Interviewer: What is the target?

Designer: A cupin 2 conserved barrel domain-containing protein from an unclassified Chloroflexota bacterium, possibly just one domain of it. The binder is an antibody Fv. Nothing here is measured: every structure and outcome is a prediction.

Interviewer: The target sequence is MPGLMKKNLDAPDETMSYPDGSRAQMLALGESFVARSTLLPGWSWDTQVRRYGGGPSCPMTHREYVVSGRIRYVFDDGSEAEAQPGDHLLIPPGHRGAVIGGEPCVLLDW

The starting binder is VH: EVQLVQSGAEVKKPGESLRISCKGSGYEFTVGSITWVRQMPGKGLEWMGRIGTKNSNTNYSPSFQGHVTISADKSISTAYLQWSSLKASDTAMYYCARLFWFDFIGIDYWGQGTLVTVSS VL: DIQMTQSPSSLSASVGDRVTITCRASQSIGHNLNWYQQKPGKAPKLLIYAAKYRESGVPSRFSGSGSGTDFTLTISSLQPEDFATYYCQQSYFFLVYTFGQGTKVEIK

Predicted structure:
Amino acid sequence: MPGLMKKNLDAPDETMSYPDGSRAQMLALGESFVARSTLLPGWSWDTQVRRYGGGPSCPMTHREYVVSGRIRYVFDDGSEAEAQPGDHLLIPPGHRGAVIGGEPCVLLDW
Amino acid sequence: EVQLVQSGAEVKKPGESLRISCKGSGYEFTVGSITWVRQMPGKGLEWMGRIGTKNSNTNYSPSFQGHVTISADKSISTAYLQWSSLKASDTAMYYCARLFWFDFIGIDYWGQGTLVTVSS
Amino acid sequence: DIQMTQSPSSLSASVGDRVTITCRASQSIGHNLNWYQQKPGKAPKLLIYAAKYRESGVPSRFSGSGSGTDFTLTISSLQPEDFATYYCQQSYFFLVYTFGQGTKVEIK
Repeated sequence: MPGLMKKNLDAPDETMSYPDGSRAQMLALGESFVARSTLLPGWSWDTQVRRYGGGPSCPMTHREYVVSGRIRYVFDDGSEAEAQPGDHLLIPPGHRGAVIGGEPCVLLDW
Repeated sequence: EVQLVQSGAEVKKPGESLRISCKGSGYEFTVGSITWVRQMPGKGLEWMGRIGTKNSNTNYSPSFQGHVTISADKSISTAYLQWSSLKASDTAMYYCARLFWFDFIGIDYWGQGTLVTVSS
Repeated sequence: DIQMTQSPSSLSASVGDRVTITCRASQSIGHNLNWYQQKPGKAPKLLIYAAKYRESGVPSRFSGSGSGTDFTLTISSLQPEDFATYYCQQSYFFLVYTFGQGTKVEIK
């Protein structure tokens, strides 16, 4: 018999919208969460988050999977990394993302 | 300069209704959310609930679900906290505060507080 | 529910003392913990976000550390203006926020 909890990110508990139309759909599942971000071409921390009061860089650790598209991260120490579909990342605090290329970047975070 | 300005202090009697307000300025009001925090005299901070200011989605602390209503009017950059029937135990300071998107950046701007006194 | 427990609930210290306040979460919250200072009659003020980052304008004598379930706020050299109540707050579960019960710091 199921103790199964099932939710779908297409019916999220919360959607956080960016000014450019990018979004993050989020679910709470028990004591955890999962998020799917759909970041449009041209999306960056600087244009969509920092400009609106979100600070100079993201202070959180992210466990992340790139579903599609490409994204570049710049870290507070000046280092950079690019990520592509299939990459599974543990991203330290002090990062700024920017979508690369003309395709949306779709990410899963937990 | 980001500001959250709350409506003035209220003195009410049990059973009366009340709506207090929180007006945001100096930022795009529809980015993020507004939360309400209660502080009873001599007590700590209690999270009451939040409202996403773009879509009006609300979430309430279990302790406050059904006891208050949180709403917003984004056309005037204002959030509201409302009681349909006040109780003496609602006597407290009420703060509104801004929550940025994922809330992991912390509550960075707070209103000045609205003191609500409910007594016979 | 993620419960936040602060220790101690109150303390008295002298100007210049090192003060340490702890906060424990009932489950791992990673680095998703914030610290607030509240002076009498004033709204709370964000001091530390994401466990260790000082908010703009916060003096360097304030520092935060920890991850997972155990977190610490340290005031390296207590000043008279630091008399206040300090709260931790979890931000891991984006739909629900939980404050610790507070730690009152009194200056001798």

Where does it sit?

Designer: Across strands bearing Glu14, Met16, Tyr18 and Phe33, a helix bearing Tyr52, and a loop bearing Pro59 and Met60. Binder residues are marked HC or LC for heavy or light chain, and unmarked residues are the target's. Numbering is sequential along each chain.

Interviewer: HC Val31 has no steady contact, while HC Phe104 rests on Cys58, Pro59 and Met60. Would HC Val31→Glu with HC Phe104→Leu hurt binding?

Designer: Yes, it's predicted to hurt. The variant has no reliable pose, so contacts can't tell us why. We keep the starting design.

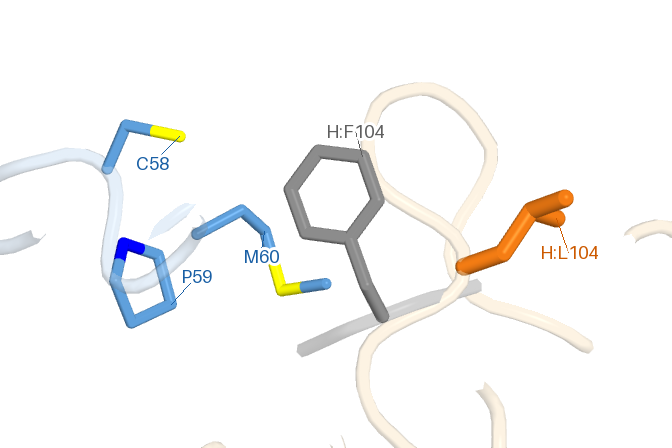
HC Phe104→Leu beside Cys58, Pro59 and Met60, with the old side chain gray, the new one orange and target residues blue. The close-ups each come from a single predicted structure, whose polar contacts are dashed; some don't hold up in repeat predictions, and the text doesn't count them.

Interviewer: LC Gly30 also lacks a steady contact. How does HC Val31→Tyr with LC Gly30→Arg change affinity?

Designer: It probably raises it greatly, making this the current lead. The pose shifts. HC Tyr31 lies against Met16, Tyr18, Pro19, Gln48, Val49 and Tyr52, and hydrogen-bonds to the Gln48 backbone. LC Arg30 bonds to the Trp110 backbone, though it sits near the like-charged Arg63. Both larger side chains reach unused surface, so either could be responsible.

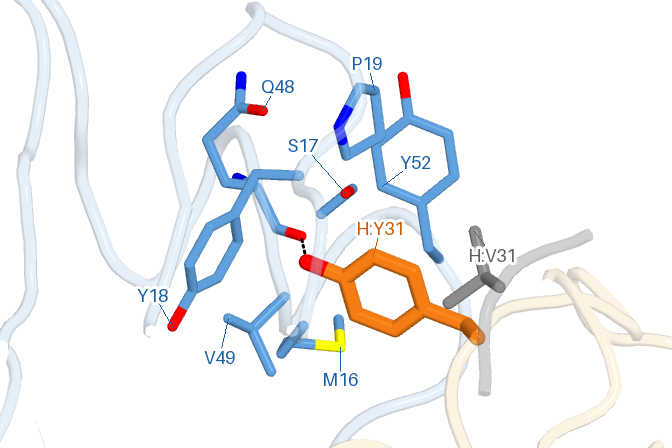
HC Val31→Tyr among Met16, Tyr18, Pro19, Gln48, Val49 and Tyr52.

Interviewer: HC Gly52 grazes Glu14, and LC Asn32 now has no steady partner. HC Trp101 hydrogen-bonds to Tyr18 and touches it, Trp45, Val49, Cys58 and Met60. Good or bad: HC Gly52→Asn, HC Trp101→Phe and LC Asn32→Tyr?

Designer: Good, by prediction, and all three carry forward. HC Asn52 hydrogen-bonds to Glu14 and the Thr15 backbone, HC Phe101 settles on Met16 and Tyr18, and LC Tyr32 meets Phe33. The added bonds and ring packing may outweigh the lost tryptophan contacts.

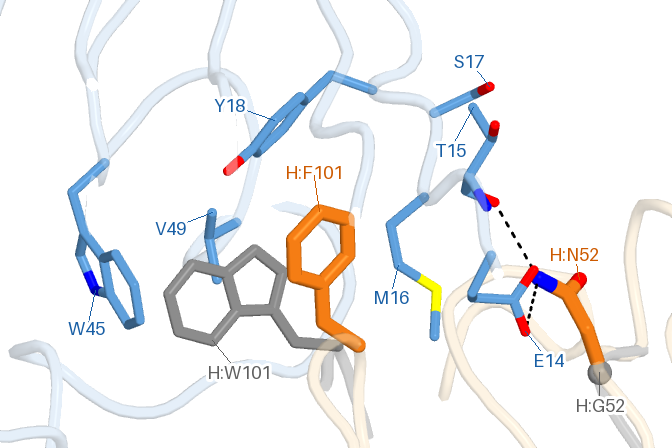
HC Trp101→Phe and HC Gly52→Asn near Glu14, Thr15, Met16 and Tyr18.

Interviewer: LC Tyr53 leans on Pro93. Predict the consequence of LC Tyr53→Trp.

Designer: Probably stronger engagement, and it joins the current lead. The tryptophan spans both Pro59 and Pro93. Prolines pack well against aromatic faces, so the broader ring likely helps.

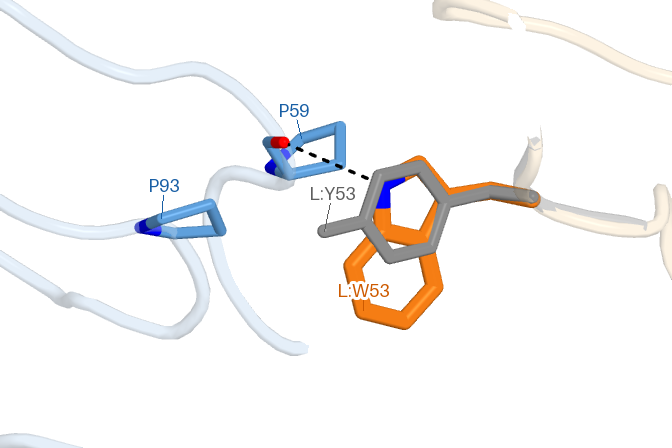
LC Tyr53→Trp by Pro59 and Pro93, with the old binder laid onto the new pose.

Interviewer: LC Tyr92 sits against Phe33. Would LC Tyr92→Gly weaken the hold?

Designer: Yes, it's expected to, so the tyrosine stays. Glycine only brushes Glu31, and LC Arg30 loses its bond to Trp110. Removing the ring probably uncovers Phe33 and loosens neighboring contacts.

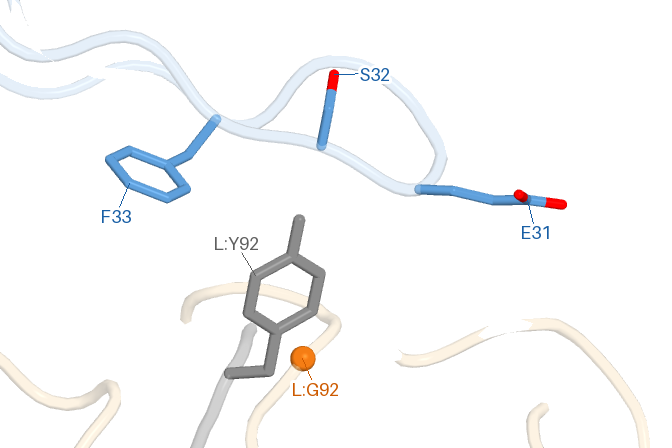
LC Tyr92→Gly near Glu31, Ser32 and Phe33.

Interviewer: HC Asn57 hydrogen-bonds to Glu14 and the Asp13 backbone, HC Phe100 covers Tyr52, Gly53 and Gly54, and LC Gln27 touches Glu31. How do HC Asn57→Arg, HC Phe100→Gly and LC Gln27→Asn change affinity?

Designer: They probably lower it. HC Arg57 gains a salt bridge to Glu14 and LC Asn27 bonds to Glu31, but HC Gly100 holds nothing steadily and HC Tyr31 loses Gln48. Lost packing around the helix may outweigh the polar gains.

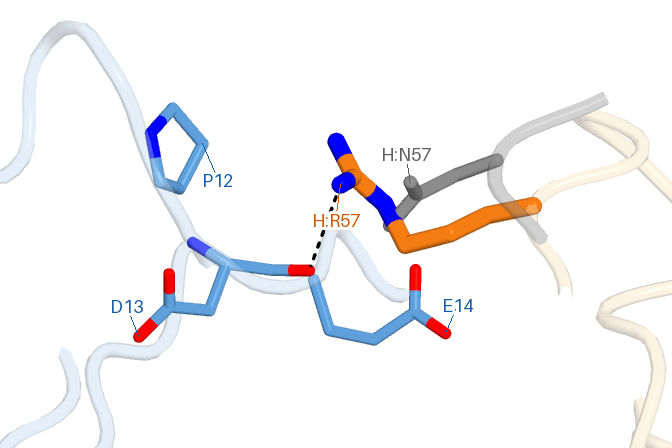
HC Asn57→Arg beside Pro12, Asp13 and Glu14.

Interviewer: HC Phe101 rests on Tyr18 in the current lead. Good or bad: HC Phe101→Leu?

Designer: Bad, as modelled. Leucine reaches Trp45 and Val49 as well as Tyr18, so the contacts alone don't explain it. Perhaps a flat ring fits Tyr18 better than a branched side chain.

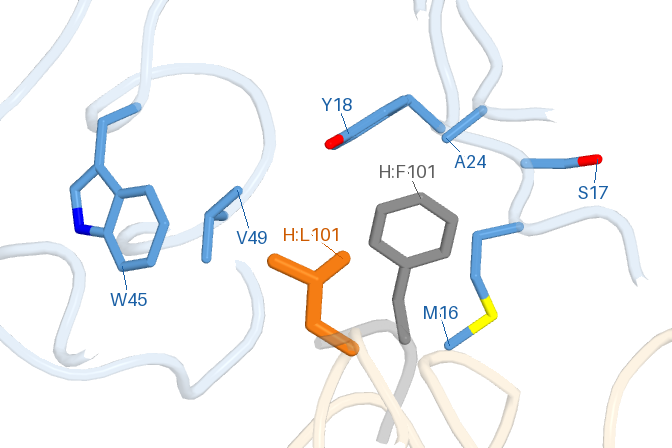
HC Phe101→Leu near Tyr18, Trp45 and Val49.

Interviewer: HC Arg98 has no steady contact, LC Arg30 touches Arg63 and bonds to Trp110, and LC Phe94 nestles among Glu14, Met26, Leu27, Ala28 and Phe33. What follows from HC Arg98→Leu, LC Arg30→His and LC Phe94→Asp?

Designer: Probably much weaker engagement, with no dependable pose. Putting a carboxylate into a largely hydrophobic patch beside Glu14 is a plausible cause, but either arginine could matter too.

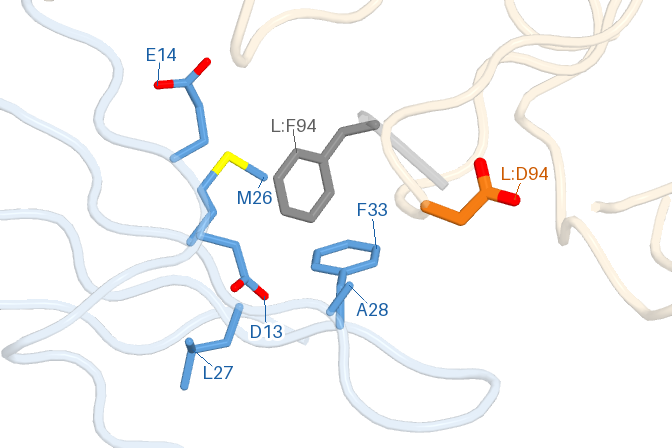
LC Phe94→Asp near Glu14, Met26, Leu27, Ala28 and Phe33, with the variant laid onto the earlier pose.

Interviewer: HC Ser33 has no steady partner, HC Phe102 touches Tyr18, and LC Leu95 touches Asp13. Would HC Ser33→Asn, HC Phe102→Ala and LC Leu95→Tyr hurt?

Designer: Yes, they're predicted to. HC Asn33 skims Glu14, HC Ala102 meets Val49, and LC Tyr95 meets Ala28. Both HC Phe101 and the shortened HC position 102 lose Tyr18, which may account for the drop.

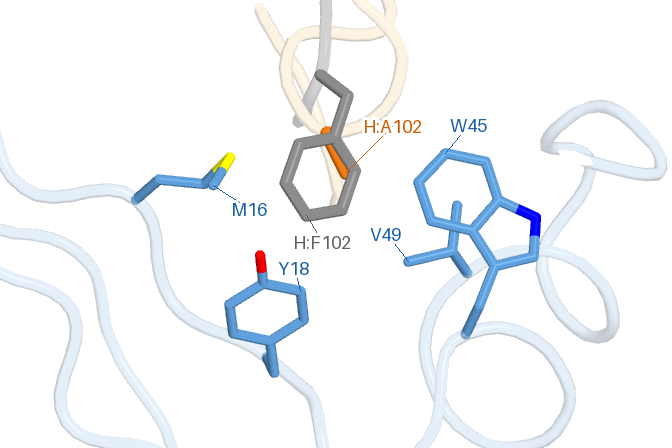
HC Phe102→Ala near Met16, Tyr18, Trp45 and Val49.

Interviewer: HC Arg50 forms a salt bridge with Glu14. How does HC Arg50→Tyr change affinity?

Designer: It probably leaves it about unchanged, so arginine stays. Tyrosine hydrogen-bonds to Glu14 and packs against it, while contacts elsewhere are both gained and lost. A neutral donor seems an adequate partner here.

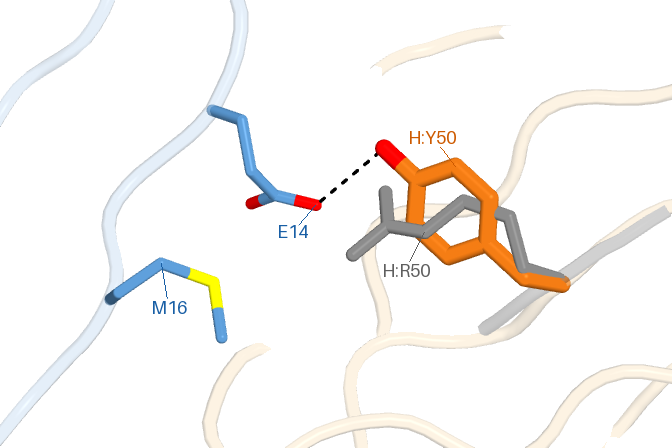
HC Arg50→Tyr beside Glu14 and Met16.

Interviewer: HC Glu28 just reaches Tyr52, and HC Ser33 still lacks a partner. Good or bad: HC Glu28→Asp with HC Ser33→Phe?

Designer: Good, in the prediction, and both enter the current lead. HC Asp28 makes no steady contact, while HC Phe33 lies over Glu14 and Met16. The ring filling that space is the likelier explanation, though neither substitution appears alone.

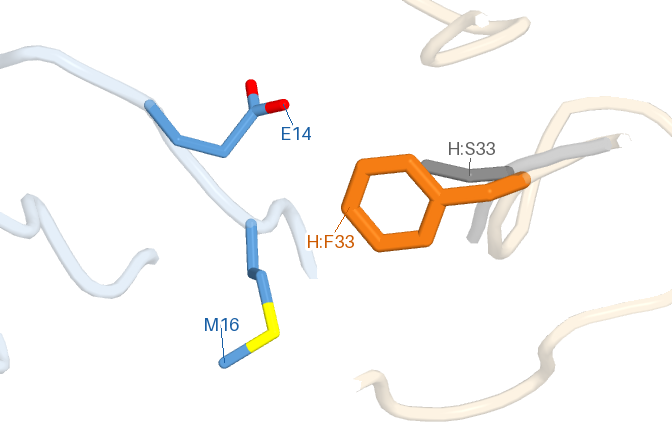
HC Ser33→Phe beside Glu14 and Met16.

Interviewer: HC Gly106 has no steady contact, and LC Phe93 touches Ala28. LC His31 packs against Met60 and Thr61, bonding to the latter's backbone. Predict the consequence of HC Gly106→Ala, LC His31→Asp and LC Phe93→Asn.

Designer: Probably no real change in engagement. LC Asp31 keeps the backbone bond and adds another to Thr61, while the other two hold nothing steadily. The Ala28 contact may be minor, or its loss may be offset.

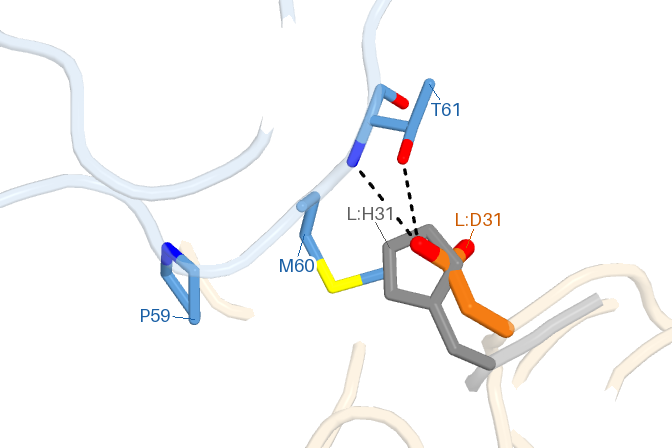
LC His31→Asp near Pro59, Met60 and Thr61.

Interviewer: HC Phe104 now touches Met60, and HC Ile107 has no steady contact. Would HC Phe104→Ser with HC Ile107→Leu hurt?

Designer: No, likely no real effect. The serine hardly reaches Met60, the leucine finds no partner, and HC Asp103 gains a hydrogen bond to His62. The ring may contribute little in this pose.

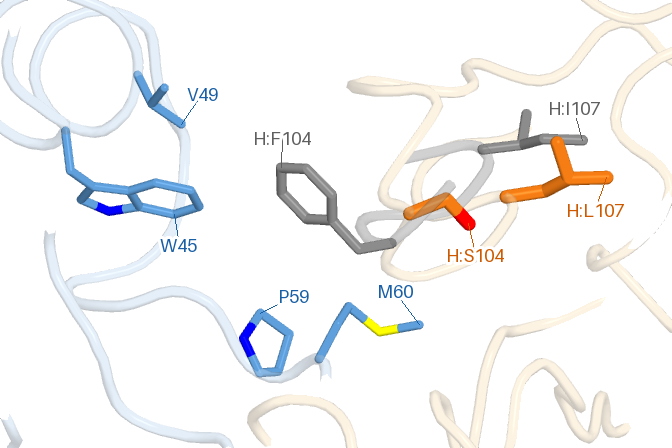
HC Phe104→Ser and HC Ile107→Leu, with Trp45, Val49, Pro59 and Met60.

Interviewer: LC His31 still lies on Met60 and Thr61, and LC Val96 has no steady contact. How does LC His31→Asp with LC Val96→Leu change affinity?

Designer: It probably stays about the same. The aspartate again bonds to Thr61 and its backbone, perhaps replacing the lost packing, and the leucine stays out of contact.

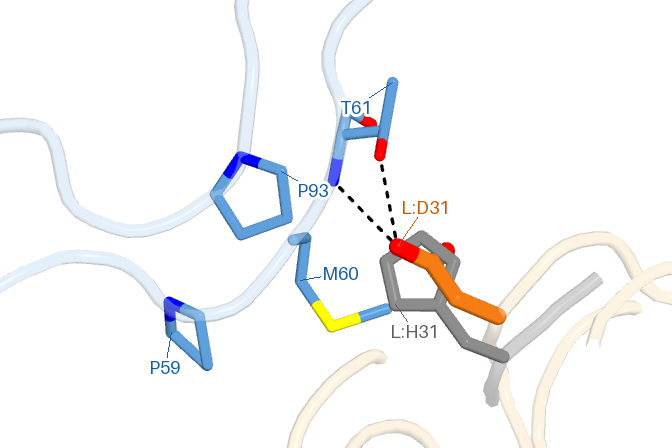
LC His31→Asp near Pro59, Met60, Thr61 and Pro93.

Interviewer: HC Phe100 covers Val49, Tyr52, Gly53 and Gly54. Good or bad: HC Phe100→Leu, paired with LC His31→Asp at the Met60 and Thr61 contact?

Designer: Neither, as computed. HC Leu100 touches only Gly53, but HC Ile105 picks up Gly54, and LC Asp31 keeps the Thr61 backbone bond. A smaller hydrophobic side chain may suffice when a neighbor shares the surface.

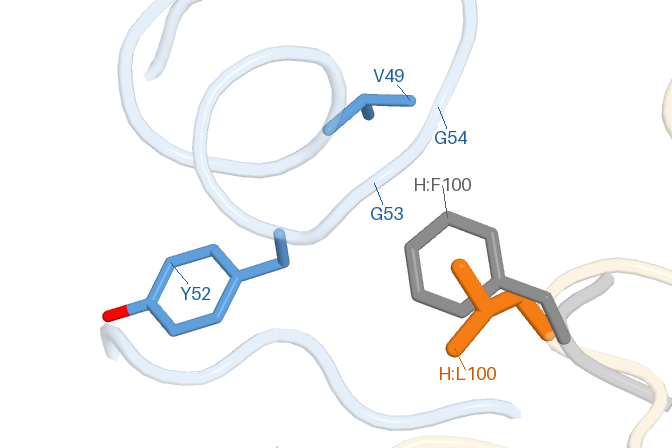
HC Phe100→Leu near Val49, Tyr52, Gly53 and Gly54.

Interviewer: HC Phe33 covers Glu14 and Met16, and HC Asn52 bonds to Glu14 and the Thr15 backbone. What follows from HC Phe33→Met with HC Asn52→Arg?

Designer: Probably weaker engagement. HC Arg52 reaches Met16 and forms a salt bridge with Glu14, but the Thr15 bond disappears, HC Met33 only grazes Glu14, and HC Asp103 comes near that same negative charge. The salt bridge apparently can't repay those costs.

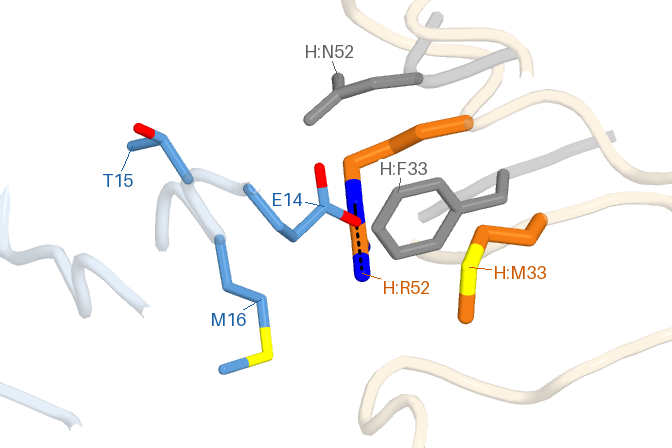
HC Asn52→Arg and HC Phe33→Met beside Glu14, Thr15 and Met16.

Interviewer: HC Phe104 still rests on Met60. Would HC Phe104→Ser alone hurt?

Designer: No, likely no real effect, and the current lead stands. Serine touches Pro59 and Met60, suggesting that this position doesn't need a ring in this pose.

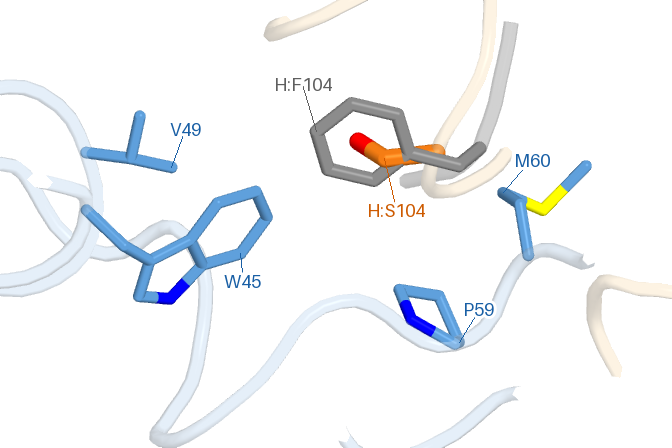
HC Phe104→Ser near Trp45, Val49, Pro59 and Met60.

Interviewer: Which design comes out best overall?

Designer: The one carrying HC Asp28, HC Tyr31, HC Phe33, HC Asn52, HC Phe101, LC Arg30, LC Tyr32 and LC Trp53. It is predicted to bind far better than the start, with a confidently modelled interface.

Its sequence is VH: EVQLVQSGAEVKKPGESLRISCKGSGYDFTYGFITWVRQMPGKGLEWMGRINTKNSNTNYSPSFQGHVTISADKSISTAYLQWSSLKASDTAMYYCARLFFFDFIGIDYWGQGTLVTVSS VL: DIQMTQSPSSLSASVGDRVTITCRASQSIRHYLNWYQQKPGKAPKLLIYAAKWRESGVPSRFSGSGSGTDFTLTISSLQPEDFATYYCQQSYFFLVYTFGQGTKVEIK

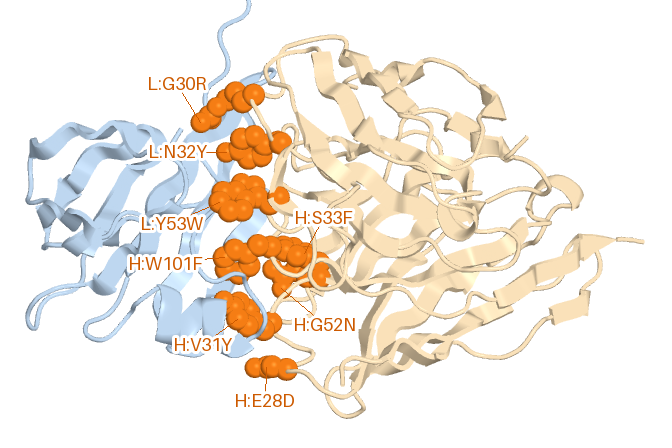
The final complex, with the target pale blue, the binder pale orange and side chains that differ from the start as orange spheres.

Interviewer: What does this target want from a binder?

Designer: The predictions favor aromatic side chains spread across the site. The clearest cases, each from a single substitution, are LC Trp53 by Pro59, LC Tyr92 on Phe33 and HC Phe101 on Tyr18. Grouped substitutions also point to HC Tyr31 by the helix, HC Phe33 over Met16, LC Tyr32 on Phe33 and LC Phe94 in the Met26 patch.

They also favor hydrogen-bond donors: HC Asn52, HC Asn57 and either HC Arg50 or HC Tyr50 around Glu14, and LC Arg30 reaching the Trp110 backbone. HC position 104 tolerates serine, LC position 31 aspartate, and HC position 100 leucine.

Avoid glycine at LC position 92 and leucine at HC position 101. With less certainty, avoid stripping the side chains at HC positions 100 and 102, putting an acid at LC position 94, or crowding Glu14 with more arginines, since both variants that add a salt bridge there are predicted to bind less well.